Nanobody variants against a bacterial DUF1330 domain-containing protein

Target, a bacterial DUF1330 domain-containing protein or one domain of it: MNQAKVFIVNSTSEADYKVYFVNFESDQKNHQLIAGGKLVKSKSEANVKVFMAKFSSDADIKIMRKNFPK

Starting nanobody (VHH, 123 residues): EVQLVESGGGVVQPGGSLRLSCAASGFTISNYNMLWYRQAAGIERELIASILPEVTPGYVDSVKGRFTISRDNSENTMYLQMNSLRAEDTGLYYCAARGAGSYYGPDSDSGYWGQGTLVTVSS

Structure prediction before any mutation:
């Protein structure tokens, strides 16, 4: 299975990726790293941990909300 | 004690290749999310590649097709094969490890970092 199982963490040191939401498809960056995945309820279920960055300059991934795991 | 030690950096011309190694001790890499970052002068560390358990290896857009991340669990070592190197690839390359799944231990919340290996691509 190639699906990211994503858990949102509260610390950058814990996170695999830092994520920022963007409004336009042309503003997305590296979003294939988590796109098409799903949110999970616990770290132990996750194969990917993300931190929601406050600034786009801090982000590894820029993604439209419609493409973010649900 | 946990250690990550990067090696394989050096000076190459544009278009050249290098293979970086990240040797781990004090833990078993097969249970961890393993990542490569790089840091150019005056810039914060940036993600470049990841190899996570049960997930296809990931690459940022700027290196996709040129870099290949891999791991050898029997040698407890992660690798980064870098081809078609460009001047903008110059920087200090770090490996990182973070706990994954049920092997998420007490110290894995902060992750582990190596000391870095320098890559210089000079024209």

The site centres on target D16, Y17 and N47 to K49. Nanobody N33 hydrogen-bonds to target D16, L47 and S50 lie against target Y17, and L52 and V55 cover target V48 and N47. Framework residues V60 and D61 meet target N30, while CDR3 reaches target S13 to A15, K43 and K49. Numbering is sequential along each chain, and residues are the nanobody's unless marked as the target's. All structures and outcomes here are computed predictions, not measurements.

Trial 1 replaces Y with R at position 104 in CDR3, where the tyrosine hydrogen-bonds to target E14 and rests against target K43 and K49. Predicted binding goes up, and this variant becomes the current lead. R104 has no stable contact in this model, but G101 gains a backbone hydrogen bond to target K49. N33 loses its bond to target N47, and D109 its salt bridge to target K43. The loop may settle better without the ring, though the contacts do not clearly explain the gain.

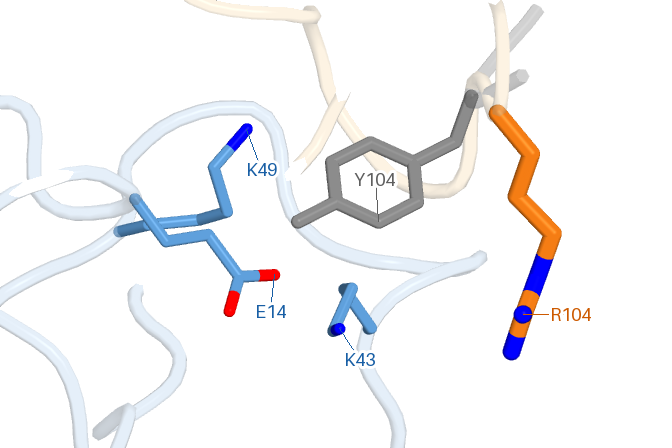
Y to R at position 104 beside target E14, K43 and K49, with the old side chain gray, the new one orange and target residues blue. Throughout, dashed lines are the polar contacts of just the one model drawn; some don't hold up in repeat predictions, and the text doesn't count them.

Trial 2 combines S to I at position 50 with G to R at position 99. S50 hydrogen-bonds to target Y17, and the G99 backbone to target K49. With both applied, predicted binding is greatly reduced, and the lead stays. The variant cannot be placed reliably on the target. Either larger side chain could crowd a close contact, but their effects cannot be separated.

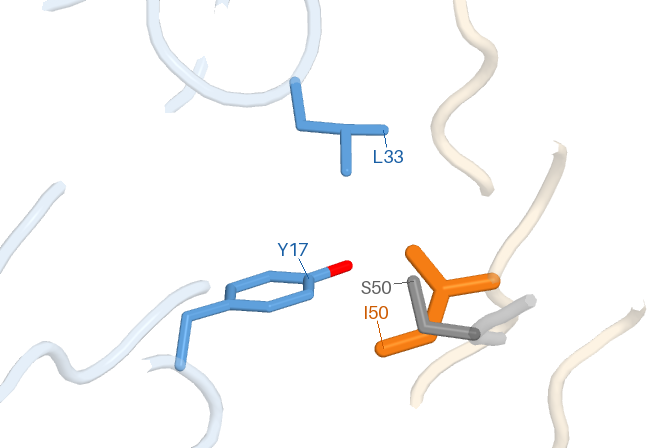
S to I at position 50, with target Y17 and L33.

Trial 3 changes L to R at position 35 in CDR1, where the leucine only grazes target D16. The prediction flags a possible affinity loss, so the replacement is dropped. R35 bonds to the backbone of target D16 and forms a salt bridge with target D60, but the nanobody shifts and N33 trades its original contacts with target D16 for a bond to that residue's backbone. The new charge pair may not repay this disturbance.

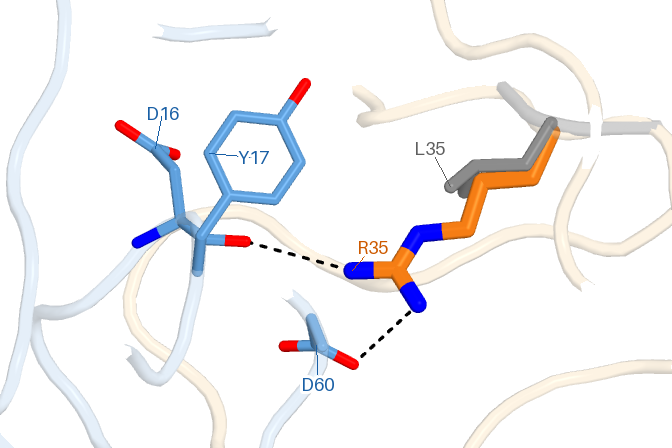
L to R at position 35, with target D16, Y17 and D60 and the old binder overlaid on the new pose.

Trial 4 changes T to F at position 56 in CDR2, which lightly brushes target N2. The replacement seems to diminish predicted affinity sharply and is not kept. No dependable binding arrangement emerges; perhaps the ring is too bulky beside the target's N-terminus.

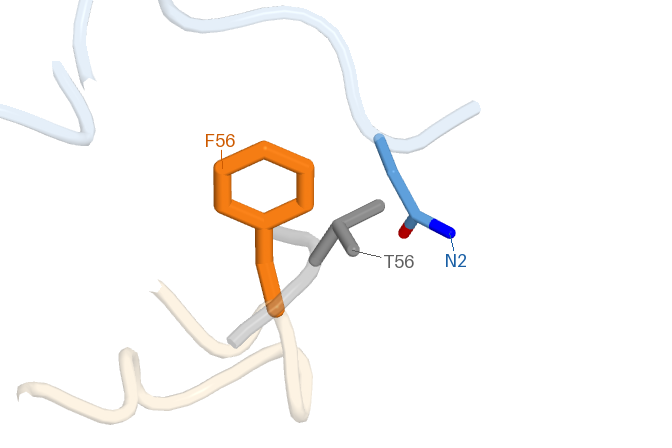
T to F at position 56, overlaid on the earlier pose near target N2.

Trial 5 pairs E to D at position 54 with D to L at position 109. E54 skims target M1, N2 and N47, while D109 bonds through its backbone to target S13 and sits near the like-charged target E14. Predicted binding goes far down, and the lead is unchanged. Removing a charge repulsion might be expected to help, but without a trustworthy model of the complex the loss is unexplained.

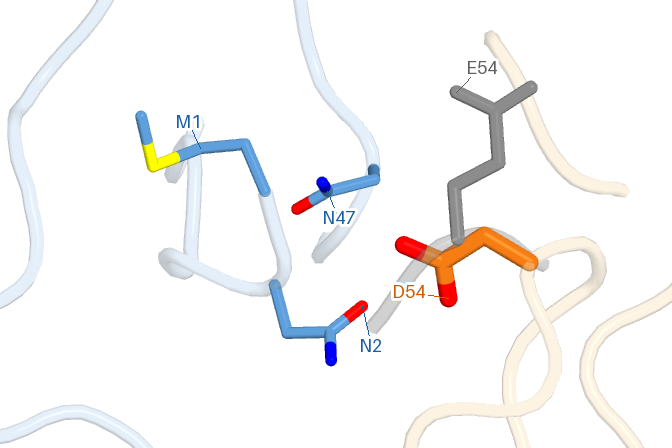
E to D at position 54, overlaid on the earlier pose near target M1, N2 and N47.

Trial 6 changes L to F at position 52 in CDR2, where the leucine lies against target D16 and V48. With this applied, modelled binding is greatly enhanced, and the current lead now carries F52 and R104. The ring keeps those contacts and also reaches target Y17. N33 regains its bond to the backbone of target N47, and S102 bonds to that of target S44. The broader aromatic face probably fills this central patch more completely.

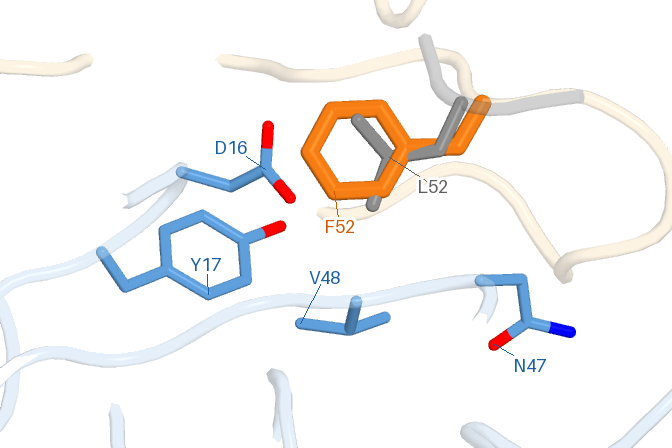
L to F at position 52, with target D16, Y17, N47 and V48.

Trial 7 changes R to Q at position 98 in CDR3, where the arginine hydrogen-bonds to the backbone of target A15. The flag here is a large predicted affinity loss, and R98 stays. The variant finds no convincing placement. Arginine's reach and positive charge probably suit a stretch flanked by the acidic target E14 and D16.

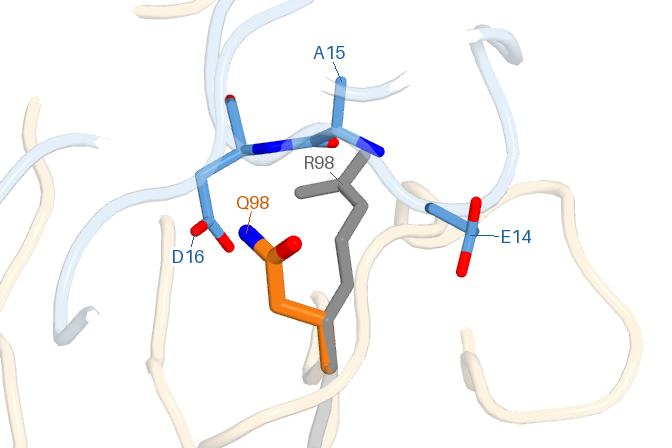
R to Q at position 98, overlaid on the earlier pose near target E14, A15 and D16.

Trial 8 combines R to S at position 98 with R to K at position 104. In the current lead, R98 bonds to target A15 and R104 now forms a salt bridge with target E14. The pair seems to diminish computed affinity and is set aside. S98 hydrogen-bonds to target D16, K104 just brushes target S13, and G101 and S102 lose their bonds to target K49 and S44. Serine's new bond may partly offset the missing arginine, but CDR3 appears less well anchored.

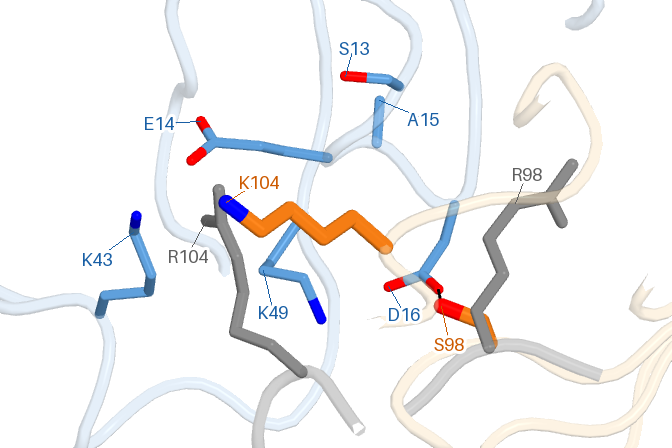
R to S at position 98 and R to K at position 104, with target S13 to D16, K43 and K49.

Trial 9 changes V to D at position 55 in CDR2, where the valine rests on target N47. Expected binding drops steeply, so V55 remains. The modelled complex is too uncertain to read contacts from. A likely cause is the cost of stripping water from a carboxylate placed where a nonpolar group sat.

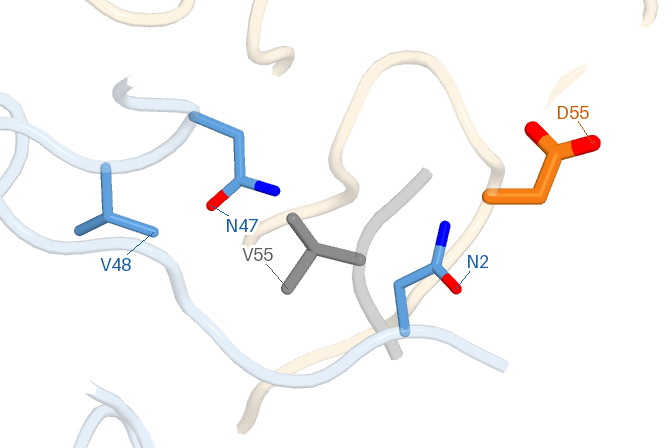
V to D at position 55, overlaid on the earlier pose near target N2, N47 and V48.

Trial 10 pairs T to H at position 56 with G to V at position 58. T56 grazes target M1 and N2, and G58 grazes target L33. With both applied, predicted binding is much reduced, and neither is kept. H56 presses against target M1 and V58 against target L33, and CDR3 adds contacts. However, S50 no longer nestles against target Y17, and D61 loses hydrogen bonds to target N30. The added bulk may lever this side of the interface away.

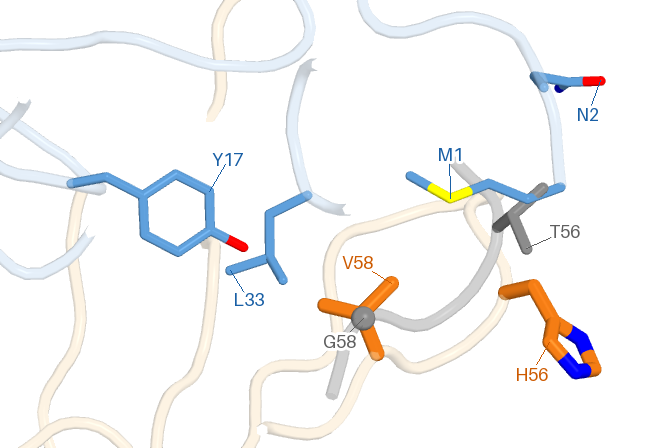
T to H at position 56 and G to V at position 58, with target M1, N2, Y17 and L33.

Trial 11 changes R to Q at position 104, the salt-bridge partner of target E14. The prediction flags little or no change in affinity, and the lead stays. Q104 makes no lasting contact, which suggests that the salt bridge contributes little.

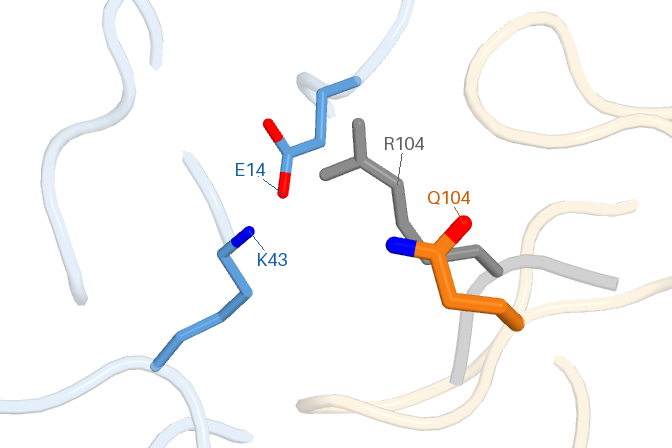
R to Q at position 104, with target E14 and K43.

Trial 12 changes R to N at position 104, again replacing the arginine that pairs with target E14. This seems to leave predicted affinity intact, and R104 is retained. The shorter amide also has no settled partner, so side-chain length appears unimportant here.

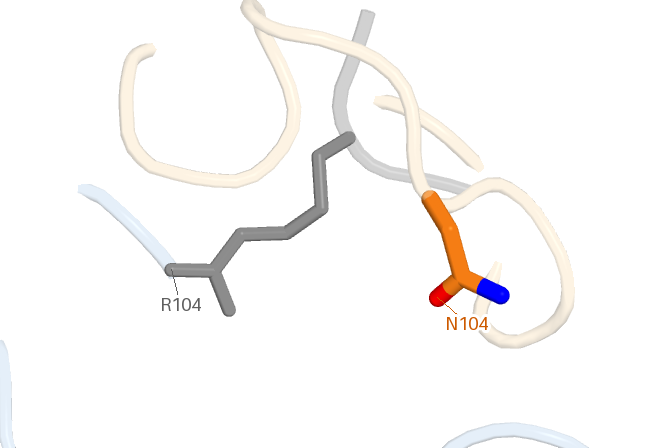
R to N at position 104, with the old binder overlaid on the new pose and no target residue near enough to draw.

Trial 13 changes R to K at position 104 alone, keeping a positive charge where the arginine meets target E14. Predicted binding stays put, as does the lead. K104 only skims target E14, consistent with a tolerant position. Since this replacement is neutral by itself, the loss in trial 8 probably comes from position 98.

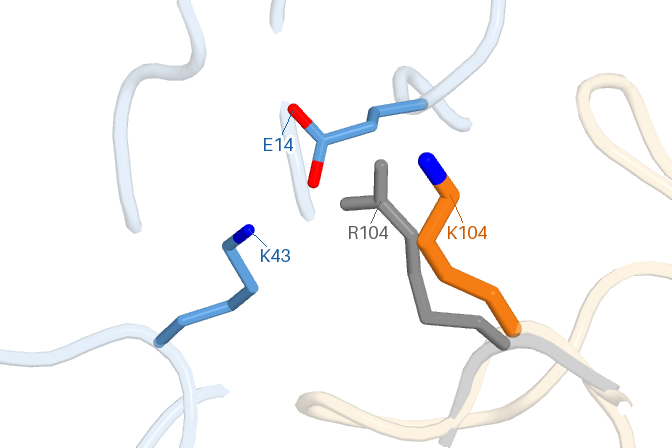
R to K at position 104, with target E14 and K43.

Trial 14 changes A to E at position 100 in CDR3, where the alanine lightly touches target K49. With this applied, modelled binding is roughly maintained, and the lead is unchanged. E100 forms no stable pairing with that lysine. G99 and G101 lose their bonds to target K49, and S102 its bond to target S44. The contacts do not explain why this costs so little.

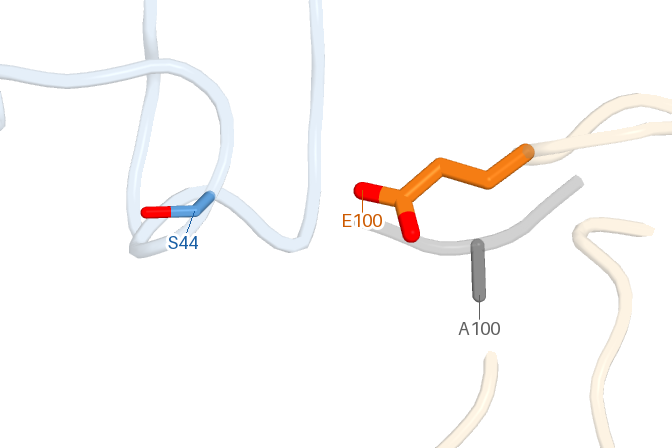
A to E at position 100, with target S44 and the old binder overlaid on the new pose.

Trial 15 combines Y to I at position 59 with D to T at position 109. In the current lead, Y59 grazes target L33 and D109 grazes target S13. The prediction flags a possible affinity gain, and both replacements join the lead. The I59 backbone hydrogen-bonds to target Q32, while T109 still only brushes target S13. Better backbone seating or less negative charge near target E14 could account for it, but neither replacement is tested alone.

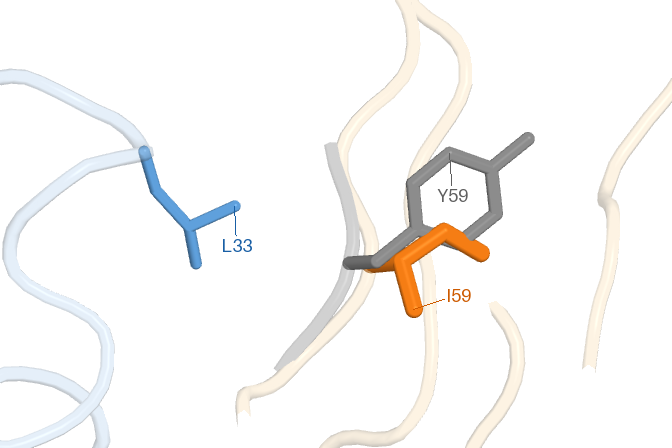
Y to I at position 59, with target L33.

Trial 16 pairs S to G at position 50 with G to A at position 99. S50 lies against target Y17 and hydrogen-bonds to it, and the G99 backbone bonds to target K49. The pair seems to diminish predicted affinity and is not carried forward. G50 loses hold of target Y17. A99 keeps its backbone bond, but G101, S102 and R104 lose their links to target K49, S44 and E14. The missing hydroxyl, a reshaped CDR3 or both may be responsible.

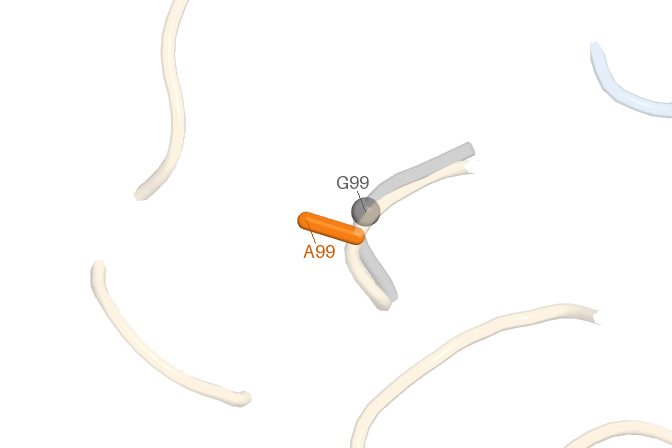
G to A at position 99, with no target residue near enough to draw.

The best design overall is the lead from trial 15, carrying F52, I59, R104 and T109. Its interface is modelled with confidence, and its predicted binding is far better than that of the start.

Final sequence: EVQLVESGGGVVQPGGSLRLSCAASGFTISNYNMLWYRQAAGIERELIASIFPEVTPGIVDSVKGRFTISRDNSENTMYLQMNSLRAEDTGLYYCAARGAGSYRGPDSTSGYWGQGTLVTVSS

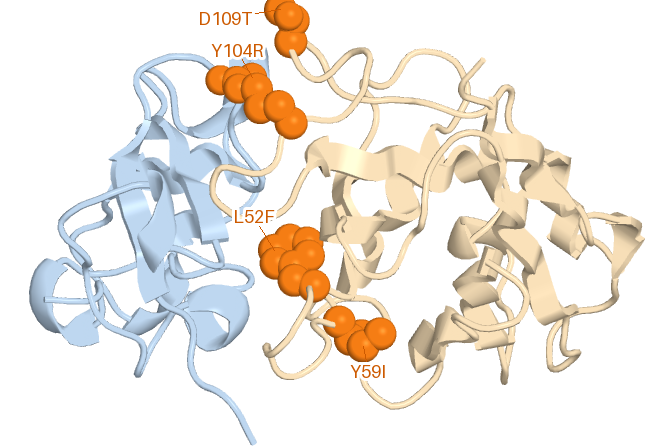
The whole final complex, with the target pale blue, the nanobody pale orange and side chains that differ from the start as orange spheres.

For this target, the predictions favor an aromatic side chain at position 52 covering target D16, Y17 and V48. Around it they favor small hydrogen-bonding residues, N33 for target D16 and S50 for target Y17, with nonpolar L47 and V55 alongside. A long, positive R98 suits the acidic stretch around target A15, and D61 holds target N30 and Q32 at the other side. I59 and T109 are favored as a pair. Position 104 accepts R, K, Q or N about equally, with R preferred to Y, and position 100 tolerates glutamate.

The predictions argue against arginine at 35, aspartate at 55, phenylalanine at 56 and glutamine or serine at 98. They also disfavor the tested pairs at 50 and 99, 54 and 109, and 56 and 58, so glycine remains the safer choice at 58 and 99. Extra contacts appear worthwhile only when they leave the existing hold on target D16, Y17 and N30 in place.